# Reading an antibody interface with Bacillus alkaline phosphatase, variant by variant

Target, Bacillus alkaline phosphatase (possibly a single domain): MANLIRKLRHPKEPQNLSFTATSDSISVKWDAVEGATSYNVYRGADKRLDKNVTDTSYVATGMNPDTKLTINVTAVNEAGESPMSEIVTQTEPASTGE

Starting antibody Fv: VH: QVQLQESGPGLVKPSETLSLTCTVSGFSSTNGAVHWVRQAPGKGLEWLGVINSHGDTIYNTPFTSRLTISVDTSKNQFSLKLSSVTAADTAVYYCARFSPVAGYHWGQGTLVTVSS VL: EIVLTQSPDFQSVTPKEKVTITCRASQSVSAYLHWYQQKPDQSPKLLIKVVSILLSGIPSRFSGSGSGTDFTLTINSLEAEDAATYYCQQIYELPYTFGQGTKLEIK

Predicted complex (target, then binder):
Amino acid sequence: MANLIRKLRHPKEPQNLSFTATSDSISVKWDAVEGATSYNVYRGADKRLDKNVTDTSYVATGMNPDTKLTINVTAVNEAGESPMSEIVTQTEPASTGE
Amino acid sequence: QVQLQESGPGLVKPSETLSLTCTVSGFSSTNGAVHWVRQAPGKGLEWLGVINSHGDTIYNTPFTSRLTISVDTSKNQFSLKLSSVTAADTAVYYCARFSPVAGYHWGQGTLVTVSS
Amino acid sequence: EIVLTQSPDFQSVTPKEKVTITCRASQSVSAYLHWYQQKPDQSPKLLIKVVSILLSGIPSRFSGSGSGTDFTLTINSLEAEDAATYYCQQIYELPYTFGQGTKLEIK
């Protein structure tokens, strides 16, 4: 009964979101969620679905320097999708080349 | 794209077993749970139960003695059987599936009338 | 089981007005709540999952908010096509349950 309930319930939201950045990219990581088969990554303040990933990480490339990007992540299993966990990221300033 | 289609007889006699099939396309039966929901004429939505791709089920409490939900992975088909039906079981029956990227998809529904 | 009570049961509304529908749970459901739209003779359509996540293709005039026991669906500027019955559903614990529905009509 308990295992069936866990498999058929929506998963808990991802925890411990963190990011690293370059001047043109960000990389977001989070802890694996028990029972999750994948994760949805929503991009921007308007929370548009960008990607479904099986790893606990996501990379956005081709960004402008010193630019904020809001990332929301949900865990997904066969029963459904968790609430969002949000992180605000920012690319590094541009290198001056000096 | 996920698509779902309910099928079964439109008329069932009281005390008999209501039997429905939900055929799912766009996903394998090993992805996403399938939910069954019904709606009596002029009434609201009533959640009946859910089955995952491994055949694990959970039923709404009033139906635990009468309801069986099953899956045939070789045919991408989900089945619902409701035994000992009465007029109170007259409803439109829906199956629905969750997609990780598109949200829930509902079938068109099939009306089952329980009448002598 | 968790009972969801919607308010109002019925509302007649002029186009372009703001509409607010509430859903109250008999106990906390955290953020595990969906909103559905159902038009006559159609299957329900999921509008908003997990309180506030709009499904693809849903107009931005729809929004959802709340947590715990009190939830709100808002239609910021009602369109004629929004005439429908709206349901909340809790997905916090099995058995999942629906609110009784809120019917919106256009004047």

The site combined a target helix bearing Leu4, Ile5 and Leu8, the loop after it with His10, strand residues including Asn40, Tyr42, Leu49, Asn52 and Val76, and a loop from Asn77 to Met84. Residues are numbered sequentially along each chain, not by an antibody convention.

None of these antibodies was made or assayed; all structures and outcomes were computed. Each variant was compared with the baseline, the best design up to that point. The first baseline was the starting Fv, which could not be placed reliably on the target.

## 1. Heavy-chain P100I and light-chain I91V

These edits altered Pro100 in CDR-H3 and Ile91 in CDR-L3, whose starting contacts were unknown. In this variant, the predicted interaction with the target was weakened. Its placement was also uncertain, so no contacts explained the result, and the baseline stood.

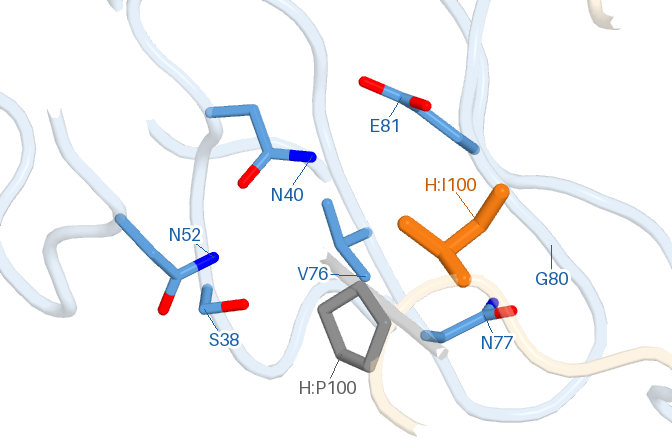
Heavy-chain P100I, with the old side chain gray, the new one orange, and target residues including Asn40 and Val76 blue. Dashes in these pictures mark polar contacts in a single prediction; the text follows the consensus of the predictions, so the two can differ.

## 2. Heavy-chain V101T and light-chain I91T

Threonine replaced two hydrophobic residues with no assignable partners, Val101 in CDR-H3 and Ile91 in CDR-L3. The computed verdict was a large gain.

The antibody now adopted a defined position. Heavy-chain Thr101 rested against target Leu49 and Asn52, while light-chain Thr91 touched and hydrogen-bonded to target His10. Small hydroxyl-bearing side chains plausibly suited these partly polar surroundings, though neither edit was tried alone. Both entered the baseline.

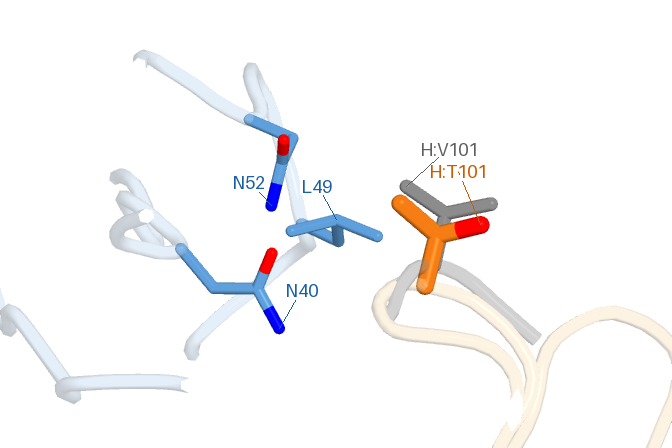
Heavy-chain V101T with target Asn40, Leu49 and Asn52.

## 3. Light-chain V50H and L94Y

Val50 in CDR-L2 had touched target Pro83, and Leu94 in CDR-L3 had touched target Ile5. The outcome was a gain in predicted binding.

Light-chain His50 lay along target Glu81, Ser82 and Pro83 and hydrogen-bonded to the Glu81 backbone. Light-chain Tyr94 met target Leu8 and bonded to its backbone. Rings offering both surface and a polar group apparently outweighed two losses: the hydrogen bond from heavy-chain Tyr104 to target Ala79, and the contact of light-chain Ile53 with target Tyr42. Both edits were kept.

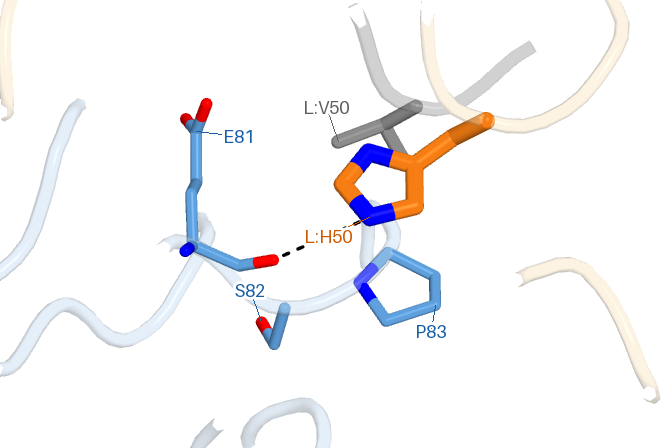
Light-chain V50H with target Glu81, Ser82 and Pro83.

## 4. Heavy-chain D56W and light-chain Y32T

Asp56 in CDR-H2 had leaned on target Leu4 and Leu8, and Tyr32 in CDR-L1 on target His10 and Pro83. The modelled interaction was greatly weakened.

The variant had no dependable placement. Threonine may have been too short to span the tyrosine's partners, or tryptophan too bulky beside the helix. Neither edit was kept.

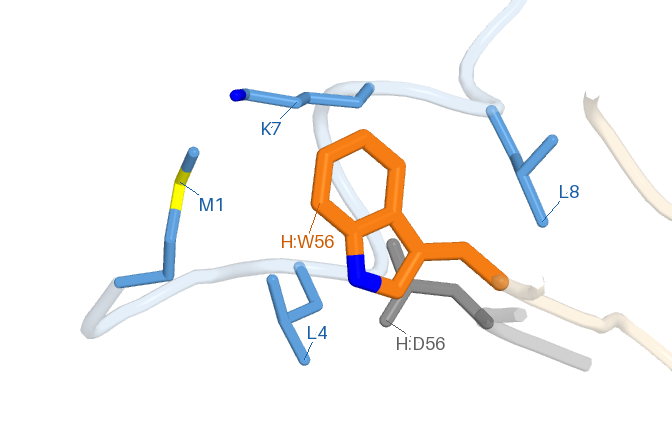
Heavy-chain D56W with target Leu4, Lys7 and Leu8.

## 5. Heavy-chain N31S and light-chain T91V

In the baseline, Asn31 in CDR-H1 only grazed target Glu78, and light-chain Thr91 by now only grazed target His10. The predicted verdict was neutral.

Serine remained just as peripheral, while valine settled against His10. The threonine hydroxyl therefore seemed dispensable in this setting. The baseline was unchanged.

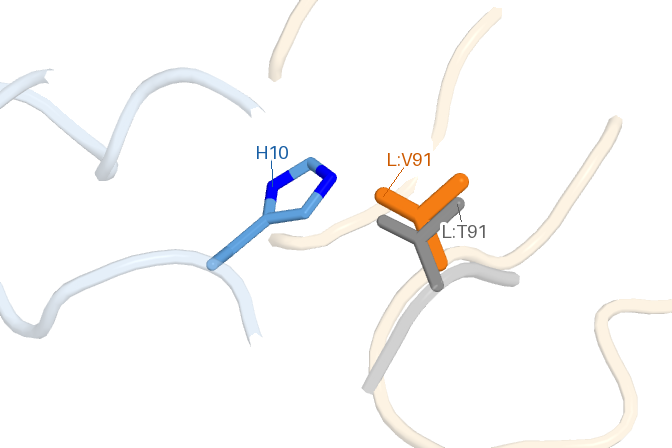
Light-chain T91V with target His10.

## 6. Heavy-chain T30S and light-chain A31L

Thr30 in CDR-H1 had brushed target Glu78, and Ala31 in CDR-L1 had contacted target Pro83. The outcome was a gain in computed binding.

Heavy-chain Ser30 made no lasting contact, and light-chain Leu31 stayed on Pro83. Leucine may have covered more of the nonpolar proline ring, although its contribution was not isolated. Both edits were carried forward.

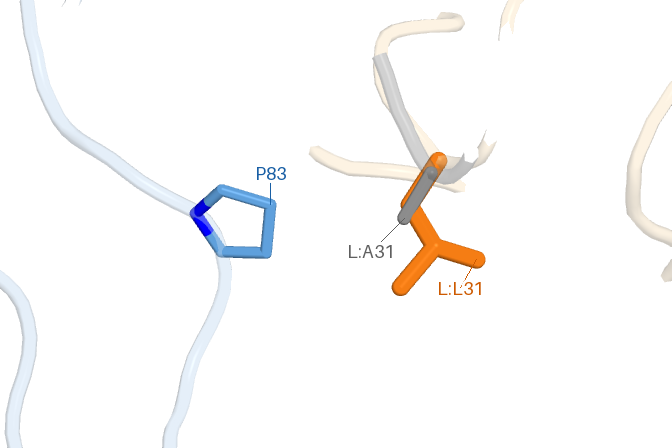
Light-chain A31L with target Pro83.

## 7. Heavy-chain P100M and light-chain T91H

Heavy-chain Pro100 had sat against target Val76, its backbone hydrogen-bonded to target Asn40; light-chain Thr91 had lightly touched target His10. In this variant, the predicted interaction was weakened.

Methionine retained both contacts, and the new histidine met His10 with backbone and side-chain hydrogen bonds, so the contacts did not explain the loss. Proline's rigidity may have helped shape CDR-H3. The edits were dropped.

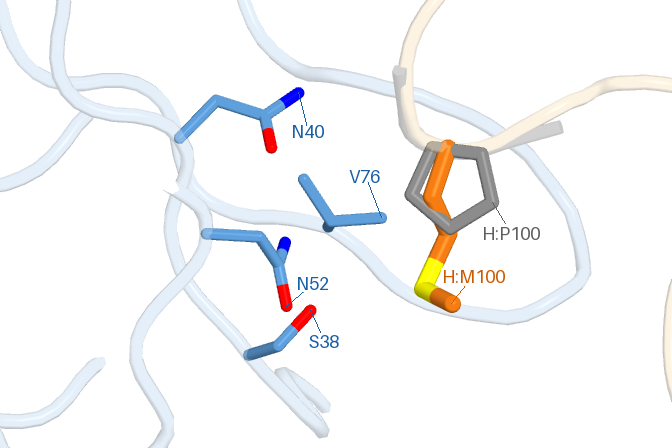
Heavy-chain P100M with target Asn40 and Val76.

## 8. Heavy-chain I51L and light-chain H50V

Ile51 in CDR-H2 had no regular partner, whereas light-chain His50 touched target Glu81 and Pro83 and bonded to the Glu81 backbone. The computed verdict was a loss.

The leucine stayed off the target, and the valine reached only Pro83. Heavy-chain Ala33, Asp56 and Ile58 also lost contacts, although light-chain Tyr32 and Tyr92 gained hydrogen bonds. Removing the histidine ring was the likelier cause, consistent with variant 3. The baseline stood.

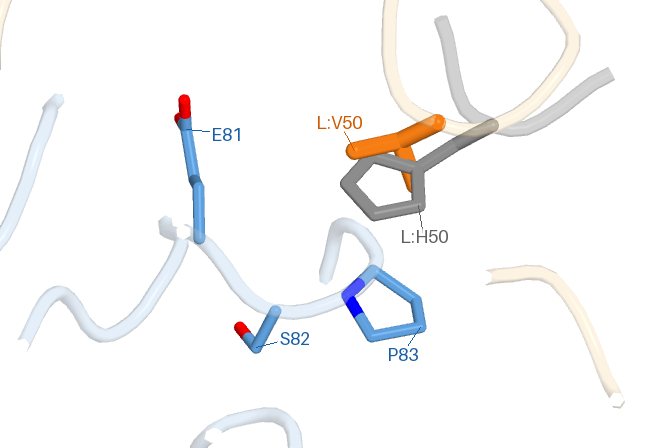
Light-chain H50V with target Glu81, Ser82 and Pro83.

## 9. Heavy-chain Y104V and light-chain H50F

Tyr104 in CDR-H3 had skimmed target Ala79, while light-chain His50 engaged target Glu81 and Pro83. The outcome was no real change in predicted binding.

The valine made no stable contact, and light-chain Leu31 left Pro83. Phenylalanine covered target Glu81 through Pro83 without histidine's hydrogen bond. Set beside variant 8, this suggested that a ring mattered more than that bond. Neither edit was adopted.

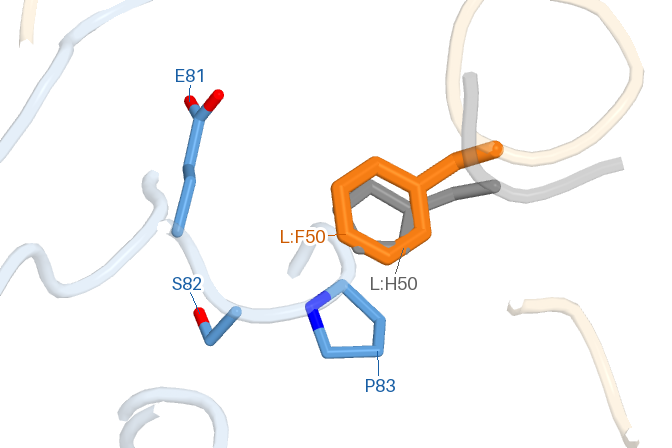
Light-chain H50F with target Glu81, Ser82 and Pro83.

## 10. Heavy-chain N31S and light-chain T91V

The edits of variant 5 recurred on the newer baseline, where heavy-chain Asn31 and light-chain Thr91 still made only glancing contact with target Glu78 and His10, respectively. The modelled interaction was preserved.

Serine again grazed Glu78, valine again sat against His10, and heavy-chain Ala33 added packing against Glu78. Both positions seemed tolerant of modest changes, and the baseline remained.

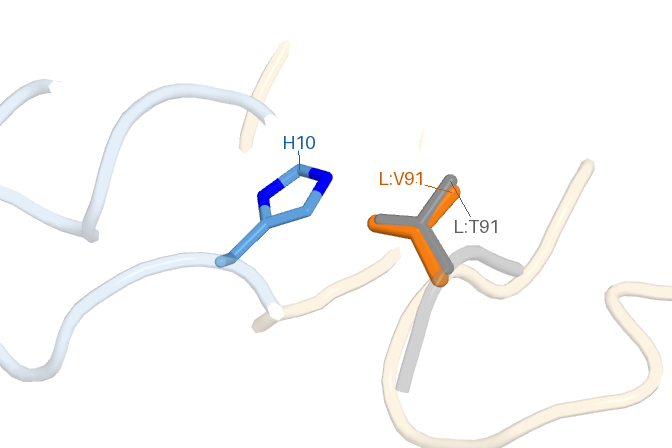
Light-chain T91V beside target His10.

## 11. Heavy-chain F98E and light-chain Y94F

Phe98 in CDR-H3 had covered target Val76, Gly80 and Glu81; light-chain Tyr94 had touched target Leu8 and bonded to its backbone. The predicted verdict was a large loss.

The glutamate kept Gly80 and hydrogen-bonded to target His10 and the Glu81 backbone, but left Val76. Light-chain Phe94 touched target Leu8 and Arg9 without a hydrogen bond. Heavy-chain Thr101 lost target Leu49, and light-chain Lys49 lost its bond to target Tyr42. The new bonds probably could not repay the cost of burying a charge beside an acidic loop. Both edits were discarded.

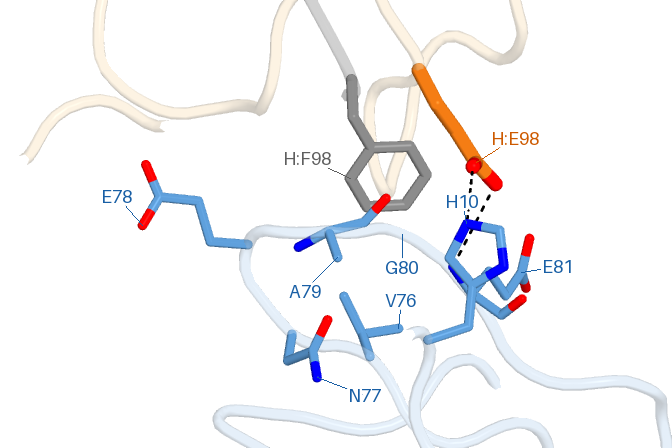
Heavy-chain F98E with target His10, Val76, Gly80 and Glu81.

## 12. Heavy-chain I51V and light-chain Y32E

Heavy-chain Ile51 had no persistent target contact, while light-chain Tyr32 bridged target His10 and Pro83. The outcome was a large loss of predicted binding.

As in variant 4, the antibody could no longer be placed reliably. Both variants lacked Tyr32, suggesting that its ring helped anchor the complex. The baseline stood.

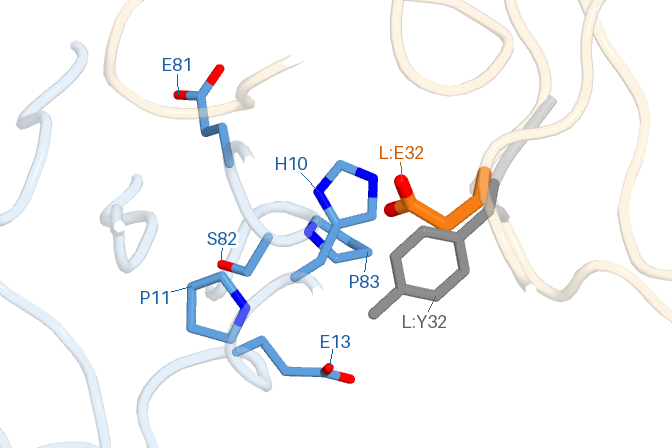
Light-chain Y32E, overlaid on the earlier design's pose, with target His10, Glu81 and Pro83.

## 13. Heavy-chain D56Y and F98E

Asp56 had contacted target Leu4 and Leu8, and Phe98 target Val76, Gly80 and Glu81. In this variant, the computed interaction was greatly weakened.

The tyrosine reached only Leu4, and heavy-chain Ile58 lost target Ile5. The glutamate touched Gly80 and lay near the like charge of target Glu81. A second large loss involving F98E strengthened the inference that an acid was unsuitable here. Neither edit was kept.

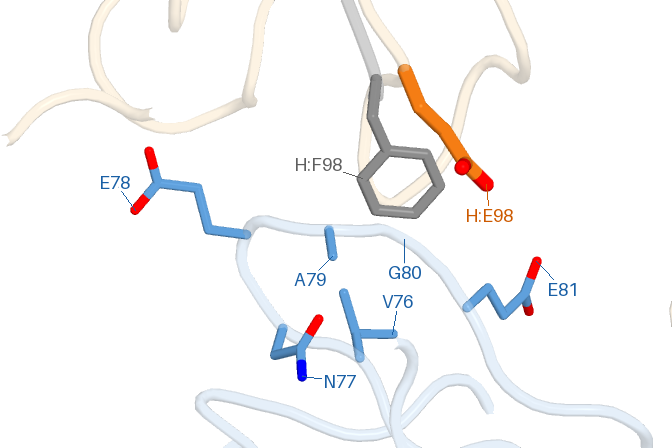
Heavy-chain F98E with target Val76 through Glu81.

## 14. Heavy-chain F98V and light-chain Y96D

Heavy-chain Phe98 had spanned target Val76, Gly80 and Glu81, while Tyr96 in CDR-L3 just reached target His10. The modelled verdict was a loss.

The valine touched only target Ala79, the new aspartate found no steady partner, and heavy-chain Asp56 lost target Leu8. A small hydrophobic residue seemed less harmful at position 98 than glutamate, yet no substitute for the ring, though the accompanying edits differed. The baseline was retained.

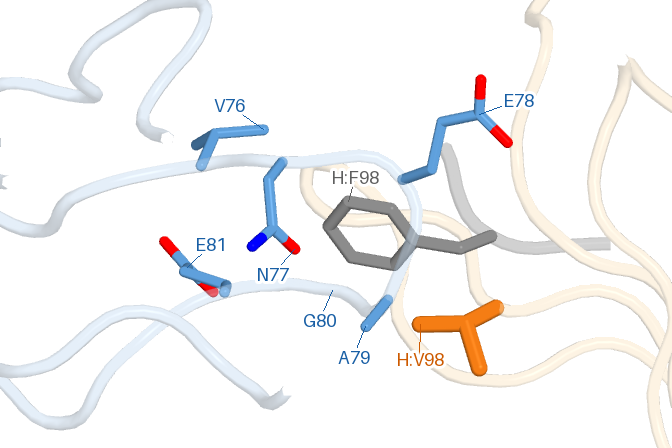
Heavy-chain F98V with target Val76, Ala79, Gly80 and Glu81.

## 15. Heavy-chain N52H and D56R

In CDR-H2, Asn52 had touched target Leu8 and Glu78, and Asp56 target Leu4 and Leu8. The outcome was a loss of predicted binding.

The histidine hydrogen-bonded to Glu78 and touched target Ala79 but left Leu8. The arginine made no lasting contact, and heavy-chain Thr101 lost target Leu49. Reduced packing on the helix probably outweighed the added bonding, and the edits were dropped.

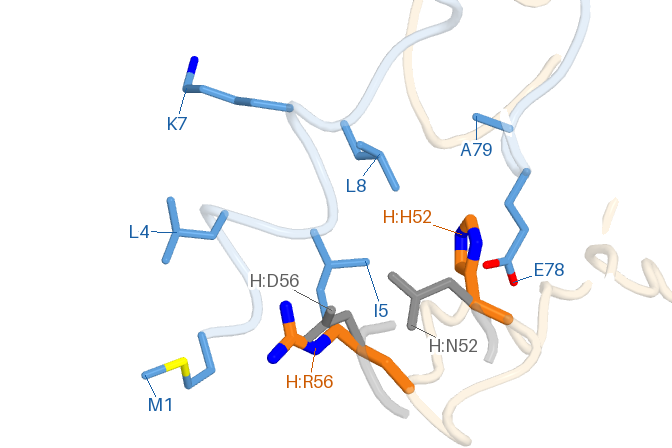
Heavy-chain N52H and D56R with target Leu4, Leu8, Glu78 and Ala79.

## The best design and what the target favored

Variant 6 was the best design, carrying heavy-chain T30S and V101T and light-chain A31L, V50H, I91T and L94Y. Its predicted binding was far better than that of the start, with moderate confidence in the modelled interface.

Final Fv: VH: QVQLQESGPGLVKPSETLSLTCTVSGFSSSNGAVHWVRQAPGKGLEWLGVINSHGDTIYNTPFTSRLTISVDTSKNQFSLKLSSVTAADTAVYYCARFSPTAGYHWGQGTLVTVSS VL: EIVLTQSPDFQSVTPKEKVTITCRASQSVSLYLHWYQQKPDQSPKLLIKHVSILLSGIPSRFSGSGSGTDFTLTINSLEAEDAATYYCQQTYEYPYTFGQGTKLEIK

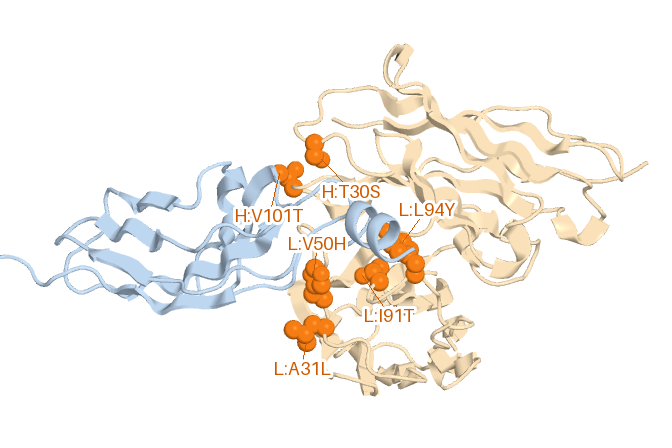
The final complex, with the target pale blue, the antibody pale orange, and side chains differing from the start as orange spheres.

The predictions favored rings against the target's loops: heavy-chain Phe98 over Val76, Gly80 and Glu81, light-chain Tyr32 across His10 and Pro83, and histidine or phenylalanine at light-chain 50, with light-chain Leu31 also on Pro83. Polar partners met the acidic residues, as heavy-chain Ala33 and Ser53 hydrogen-bonded to target Glu78 and light-chain Lys49 formed a salt bridge with target Glu81.

Along the helix, they favored keeping heavy-chain Asn52, Asp56 and Ile58 and light-chain Tyr94 around target Leu8. They also favored heavy-chain Pro100 and Thr101 against the strands, and a compact threonine or valine at light-chain 91.

With the caution that every edit was paired with another, the predictions argued against acidic or small replacements for heavy-chain Phe98 and light-chain Tyr32, bulky residues at heavy-chain 56, and trading established packing for extra hydrogen bonds.